# Side chains at the interface of an arsenate reductase minibinder

The starting design was an 89-residue helical minibinder set against arsenate reductase from Pseudomonadota. Every structure and outcome described here was computed, with no binding experiment behind it.

Target sequence: MMQPYNVLFLCKHNASRSLMAEAILNKIGGDRFVAYSAGVEPSASAHPFTLEVLKQEGYDVTSLAPKSVKQFLQHNAPKIDLVIGLCNSLQQHADIDGKFPLTAHWHINDTDSVSADSEVEKAAFSQVLRQLSQRIHLLTNLPEDKIEHLAHPPTDASNTY

Starting binder: SIEKLIELLERIEEQMAKFYGTPNVLLEAMIDFMKDEGKITKKQRKLLANVIKDDLENYKEDVEEYGFEPLTEEEIEDFERAIKELKEN

A model of the two together, with the target as the first chain:
């Protein structure tokens, strides 16, 4: 009975990319992965287009909301095996006192400065969802030893923290 | 060729690791996977090719936004050809 890998997707605001990634991995990860998301400066609510494009692609959005990364510092919080940064501003994640060193940074294009035309803006959200879906499918299709190495790098890997 | 693709990916990874202060370990795992004597399935090759193609497009935007070292047109063509070979073989 193998415990799942707990994966934390981390963004600044937890309003778009990280919520998408959480929804995708929880849908396709089976019993091997459990996904969470958080922000260092969480927004009050998810971006409406985040929820809209997820619903259109058949994801359950009912539990998706921005939340502080500090929730994962609590005593009863799940132990995180993989921390994946999704936005450029996370270069500053060391400001959380090294508690969540990034396992990886996935550069996914920002949706913040997209056109005021709502159809163009929504298309940008759909493109981000597509890219995240491809990466997360790749993650779930990696050989187990590659996933294990990502989650638990060798003790001599001094650059991991 | 796979060797050329690996060379180009390592250049992109170096720029990203310098900027973000942390390596992109999925990209490193992809490179290591392509170098291993282990067999890559057709499904895995397609997923790798799709993710690498997305990474190339994102890198081109990073050049404009953050001043990363641009790829030449010849290098982009080599990248795209190698991605196609990975996906089709």
């Amino acid at each position: 009975m193998m415990q799942p890998y707990n994966v934390l997707f981390l963004c600044k605001h937890n309003a778009s990319r990280s919520l998408m990634a959480e929804a995708i991995l929880n849908k396709i990860g089976g019993d091997r992965f459990v996904a969470y998301s958080a922000g260092v400066e969480p927004s009050a609510s998810a971006h409406p287009f985040t929820l809209e494009v997820l619903k259109q692609e058949g994801y359950d959005v009912t539990s998706l909301a921005p939340k502080s990364v500090k929730q994962f510092l609590q005593h009863n919080a799940p132990k995180i095996d993989l921390v994946i940064g999704l936005c450029n501003s996370l270069q500053q994640h060391a400001d959380i006192d090294g508690k969540f060193p990034l396992t990886a940074h996935w550069h996914i294009n920002d949706t913040d400065s997209v056109s005021a035309d709502s159809e163009v803006e929504k298309a940008a959200f759909s493109q981000v969802l597509r890219q995240l879906s491809q990466r997360i499918h790749l993650l779930t299709n990696l050989p187990e030893d590659k996933i294990e190495h990502l989650a638990h790098p060798p003790t001599d890997a001094s650059n991991t923290y | 060729s796979i060797e050329k693709l690996i060379e180009l990916l390592e250049r992109i990874e170096e720029q990203m690791a310098k900027f973000y202060g942390t390596p992109n370990v999925l990209l490193e795992a992809m490179i290591d996977f392509m170098k291993d004597e282990g067999k890559i399935t057709k499904k895995q090759r397609k997923l790798l090719a799709n993710v690498i193609k997305d990474d190339l497009e994102n890198y081109k935007e990073d050049v404009e936004e953050y001043g990363f070292e641009p790829l030449t047109e010849e290098e982009i063509e080599d990248f795209e050809r190698a991605i196609k070979e990975l996906k089709e073989n």

The binder's second helix lay across a hydrophobic patch that included target Trp106, Leu138, Leu142 and Leu150. Its third helix shared Leu138 and continued along a polar surface, where binder Asp54 and Asp55 formed salt bridges with target Arg130 and Arg135, respectively. The first helix reached the target through binder Tyr20.

Each candidate introduced substitutions into the parent sequence, meaning the best binder found up to that point.

## 1. Tyr20 to Phe

Binder Tyr20 hydrogen-bonded to target Asn88 and His107, and also rested against Gln91 and His105. Removing its hydroxyl left the ranking about the same, and the parent sequence was kept. Phe20 still touched target Asn88 and His105 but made neither hydrogen bond, suggesting that those bonds added little.

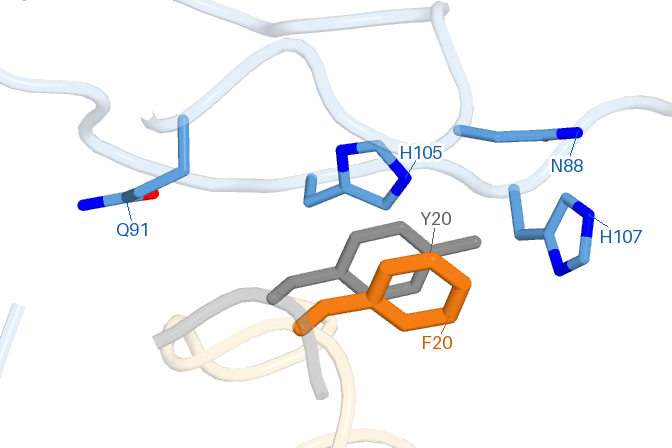
Binder Tyr20 (gray, old) to Phe (orange, new), with target Asn88, Gln91, His105 and His107 in blue. In every panel, a dashed line is a polar contact in that particular model; some don't hold up in repeat predictions, and the text doesn't count them.

## 2. Asp54 to Asn and Asp62 to Ala

In the binder's third helix, Asp54 paired with target Arg130, and Asp62 hydrogen-bonded to target His107. With both charges removed, predicted affinity fell. Asn54 exchanged the salt bridge for a hydrogen bond to target Gln134, while Ala62 scarcely reached His107. Either loss could have been responsible.

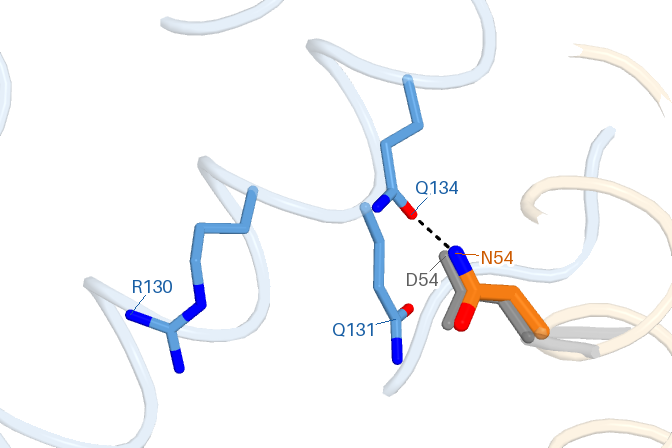
Binder Asp54 to Asn, beside target Arg130, Gln131 and Gln134.

## 3. Asp54 to Asn

Here binder Asp54, the partner of target Arg130, was changed alone. The candidate ranked worse, so this substitution was harmful even with binder Asp62 intact. Asn54 again lay against target Gln131 and bonded to Gln134. Asparagine is close to aspartate in shape but neutral, which pointed to the missing charge pair as the likely cause.

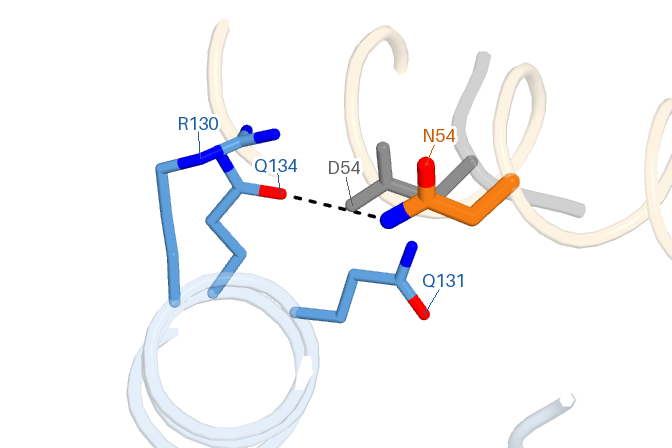
The single binder substitution Asp54 to Asn, with target Arg130, Gln131 and Gln134.

## 4. Phe33 to Leu

Phe33, in the binder's second helix, sat against target Leu142 and Pro143. Computed binding went up with leucine, and this candidate became the parent sequence. Leu33 kept the contact with Pro143 but not with Leu142. The contacts did not explain the gain, although a smaller hydrophobic side chain may have fitted more easily beside this target loop.

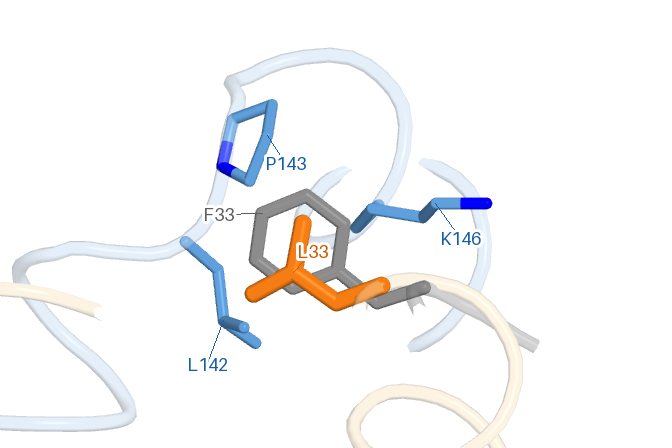
Binder Phe33 to Leu, near target Leu142, Pro143 and Lys146.

## 5. Thr22 to Ser

Thr22, in the loop between the binder's first two helices, leaned on target Leu102. The predicted effect of serine was neutral, and threonine stayed. Ser22 only grazed target Leu102 and His105, and binder Asn58 and Glu61 lost their hydrogen bonds to target Asn109. None of these contacts appeared decisive.

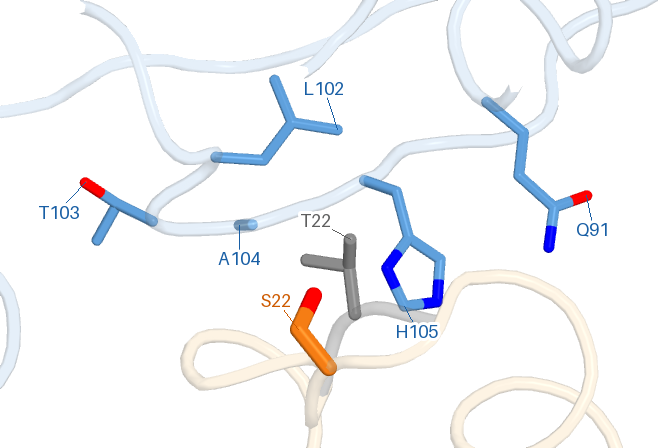
Binder Thr22 to Ser, with target Gln91 and Leu102 through His105.

## 6. Val51 to Tyr and Glu61 to Asp

Along the binder's third helix, Val51 nestled among target Gln134, Arg135 and Leu138, while Glu61 hydrogen-bonded to target Asn109. Predicted affinity fell sharply. Tyr51 retained Arg135 and Leu138 but lost Gln134, and the shorter Asp61 hardly reached Asn109. A large ring may have been awkward so close to the target helix, but the two effects were not separated.

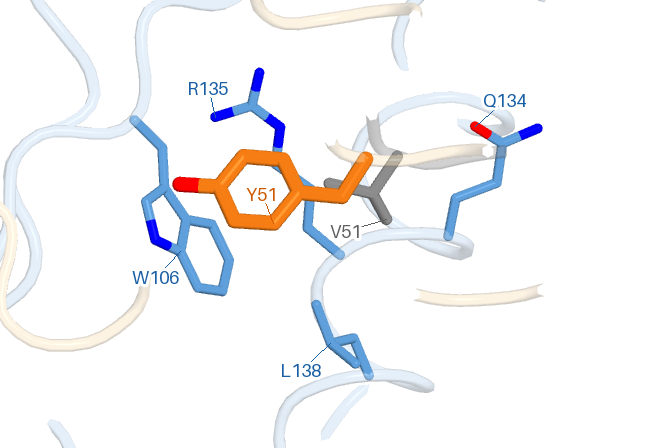
Binder Val51 to Tyr, among target Trp106, Gln134, Arg135 and Leu138.

## 7. Leu26 to Ala and Tyr66 to Phe

Leu26 in the binder's second helix contacted target Trp106, and Tyr66 in its third hydrogen-bonded to target Asn88. Trimming both had a negative predicted effect. Ala26 still touched Trp106, whereas Phe66 lost the bond and nearly all contact with Asn88. Reduced hydrophobic burial, the absent hydroxyl or both could account for the decline.

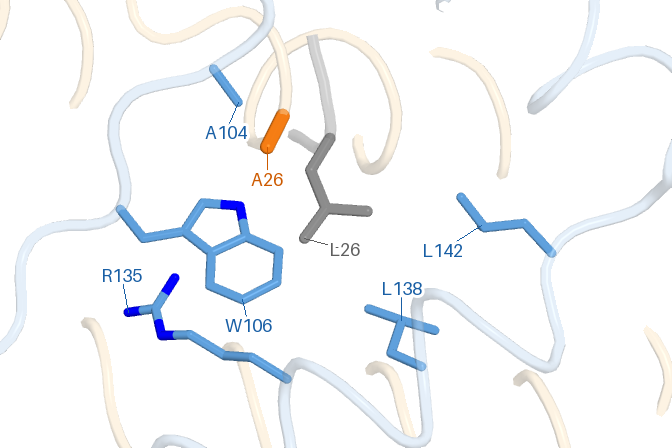
Binder Leu26 to Ala, with target Ala104, Trp106, Arg135, Leu138 and Leu142.

## 8. Asn58 to Gln and Asp62 to Gln

From the third helix, binder Asn58 hydrogen-bonded to target Asn109, Gln131 and the backbone of His107. Binder Asp62, a turn away, also bonded to His107. With glutamine at both positions, computed binding went down. Of its hydrogen bonds, position 58 kept only the one to the backbone, and Gln62 merely brushed His107. The longer side chains probably matched the spacing of this polar network less well.

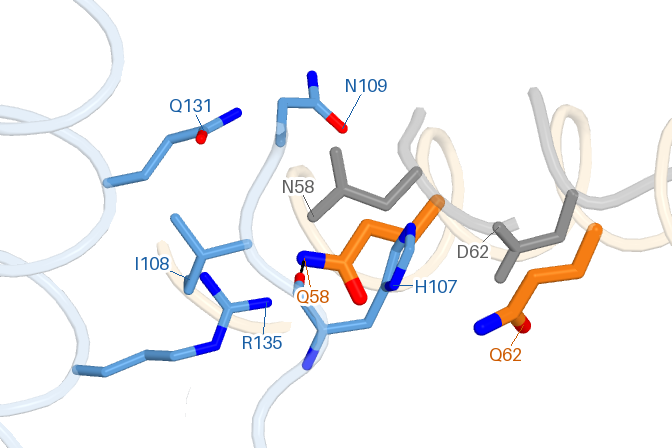
Binder Asn58 to Gln and Asp62 to Gln, near target His107, Asn109 and Gln131.

## 9. Thr22 to Leu and Met30 to Leu

The binder's loop residue Thr22 touched target Leu102, and Met30 in its second helix touched target Leu138. This candidate ranked worse than the parent sequence. Each leucine kept its predecessor's partner, so the contacts offered no explanation.

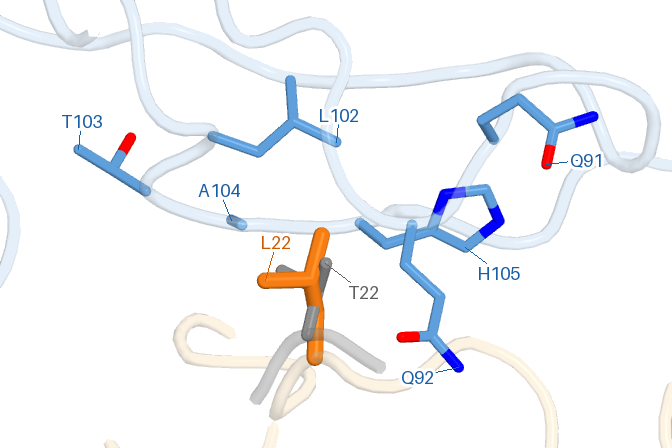
Binder Thr22 to Leu, with target Gln91, Gln92 and Leu102 through His105.

## 10. Asp54 to Thr

Threonine replaced binder Asp54, which paired with target Arg130 and rested on Gln131. Predicted affinity fell. Like asparagine, Thr54 kept Gln131 and gained a hydrogen bond to target Gln134 while giving up the salt bridge. Two differently shaped neutral residues had now fared alike, strengthening the inference that the negative charge mattered.

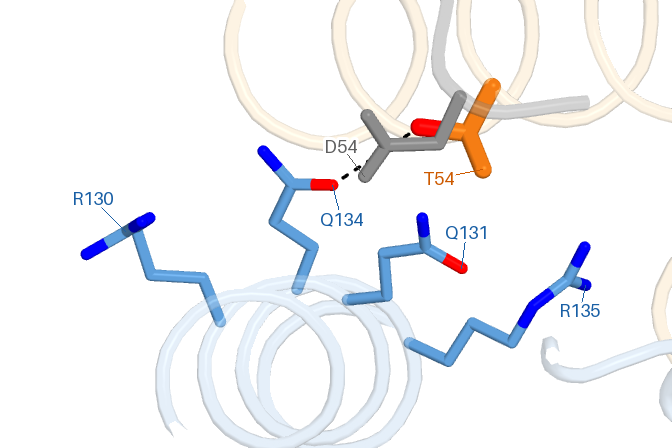
Binder Asp54 to Thr, beside target Arg130, Gln131, Gln134 and Arg135.

## 11. Asn24 to Thr and Gln44 to Ser

Binder Asn24, in the loop, lightly touched target His105 and Trp106. Binder Gln44, in the third helix, hydrogen-bonded to the backbone of target Asn141. The predicted effect of the pair was negative. Thr24 kept a faint contact with His105, and Ser44 lost the backbone bond. Serine was plausibly too short to span the gap, though a cost at position 24 could not be excluded.

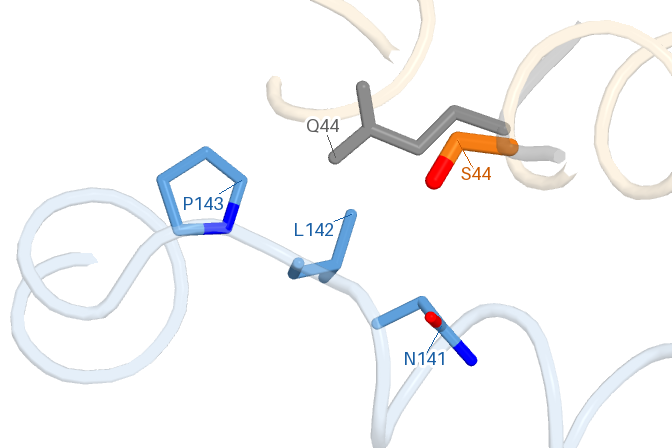
Binder Gln44 to Ser, near target Asn141, Leu142 and Pro143.

## 12. Tyr20 to Leu and Pro23 to Phe

In the parent sequence, binder Tyr20 contacted target Gln91, His105 and His107, while binder Pro23, in the loop, only skimmed target Thr103, Ala104 and His105. Predicted affinity rose, and both substitutions were carried forward alongside Leu33.

Leu20 had no stable contact with the target. Phe23, however, lay across target Leu102, Thr103 and Ala104, and its backbone hydrogen-bonded to that of His105. Replacing proline with phenylalanine supplies both a broad ring and a backbone NH, features that could suit a target strand, but this candidate alone could not apportion the credit.

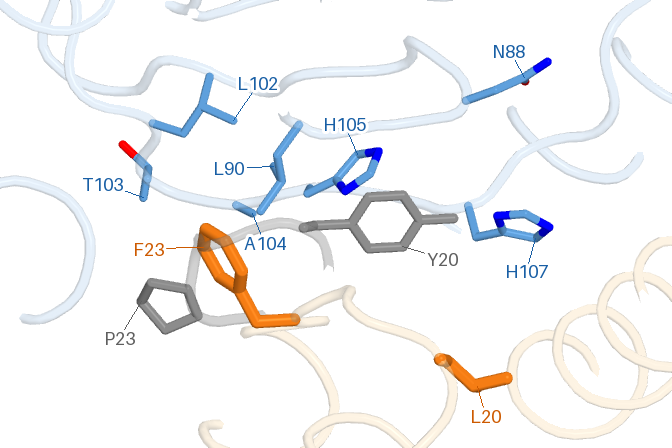
Binder Pro23 to Phe and Tyr20 to Leu, with target Asn88, Leu102 through His105, and His107.

## 13. Gly21 to Tyr and Leu47 to Ser

Gly21 in the binder's loop made glancing contact with target Leu90, and Leu47 in its third helix was seated against target His137, Leu138 and Asn141. Computed binding went down steeply. Tyr21 made a backbone hydrogen bond to target His105. Ser47 bonded to target Gln134 and still touched Leu138, but lost His137 and Asn141. The new bonds apparently could not offset the loss of hydrophobic packing, of glycine's flexibility, or of both.

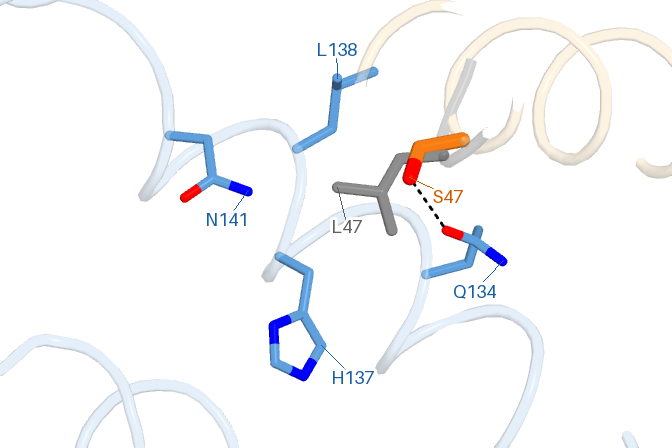
Binder Leu47 to Ser, among target Gln134, His137, Leu138 and Asn141.

## 14. Val25 to Trp

Val25, in the binder's second helix, fitted against target Ala104 and Leu150. The tryptophan candidate ranked far worse. Trp25 kept those partners and also reached target Leu82, Thr103, Trp106 and Leu139. Broader contact need not mean a better fit, and the bulky indole probably crowded a site suited to a small side chain.

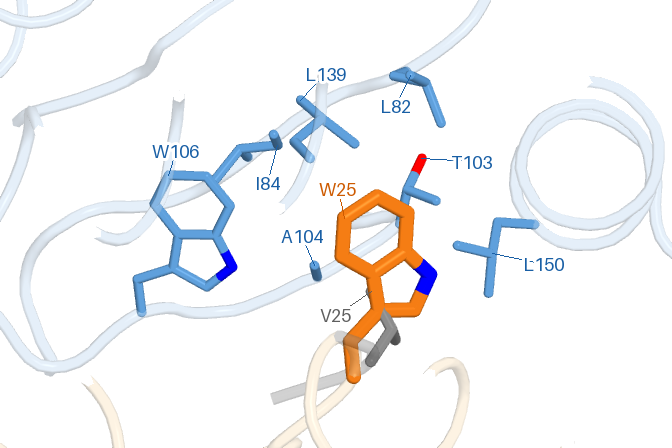
Binder Val25 to Trp, with target Leu82, Ala104, Trp106, Leu139 and Leu150.

## 15. Thr22 to Glu and Asp36 to Glu

Binder Thr22 now rested on target His105. Asp36, in the binder's second helix, formed a salt bridge with target Lys146 while lying near the like-charged Asp145. Predicted affinity was essentially unchanged, and neither substitution was kept. Glu22 touched target Trp106 and paired with Arg135, while Glu36 preserved both the attraction and the repulsion. The new salt bridge may have only repaid the cost of stripping water from the charges.

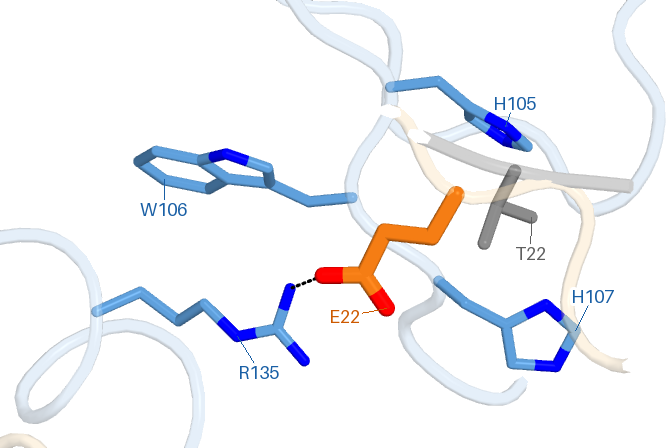
Binder Thr22 to Glu, near target His105, Trp106, His107 and Arg135.

## 16. Leu20 to Tyr

Binder Leu20, which lacked a stable target partner, was returned to tyrosine with Phe23 still present. The ranking held about level, so the parent sequence kept leucine. Tyr20 touched target His107 and made a backbone hydrogen bond to Gln91, while the backbone bond between binder Phe23 and target His105 disappeared. This reversal implied that Phe23 had supplied the gain in candidate 12, probably more through packing than through that bond.

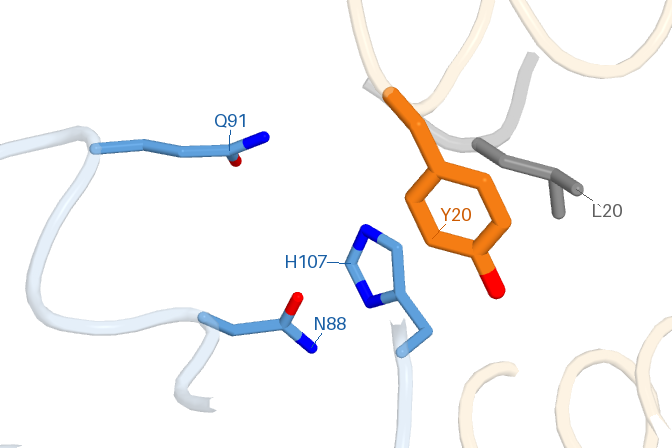
Binder Leu20 to Tyr, with the old binder overlaid on the new pose beside target Asn88, Gln91 and His107.

## The final design and what the target wanted

Candidate 12 was the best overall. Carrying Tyr20 to Leu, Pro23 to Phe and Phe33 to Leu, it ranked far better than the starting design, and its interface was predicted with confidence.

Final binder: SIEKLIELLERIEEQMAKFLGTFNVLLEAMIDLMKDEGKITKKQRKLLANVIKDDLENYKEDVEEYGFEPLTEEEIEDFERAIKELKEN

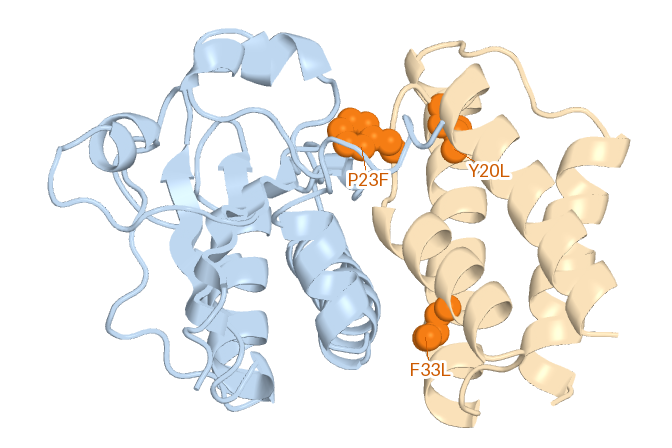
The final complex, with the target in pale blue, the binder in pale orange and the side chains changed from the start as orange spheres.

The predictions favored hydrophobic side chains sized to their sites: an aromatic ring at binder position 23 against target Leu102 through Ala104, a compact valine at 25, and leucine at 33 beside target Pro143. Binder Leu26, Met30, Leu47 and Val51 covered the target surface around Arg135 and Leu138 and seemed best retained, though each was changed only as part of a pair.

Among polar positions, the clearest predicted preference was for a negative charge at binder 54, facing target Arg130. Paired substitutions also supported keeping binder Gln44 for the backbone of target Asn141, and binder Asn58 and Asp62 for target His107. Binder Asp55 still paired with target Arg135 but was never varied, while binder position 20 tolerated tyrosine, phenylalanine and leucine.

The predictions argued most directly against tryptophan at binder position 25 and a neutral residue at 54. With less certainty, they also disfavored a bulky ring at 51 and a small polar residue at 47.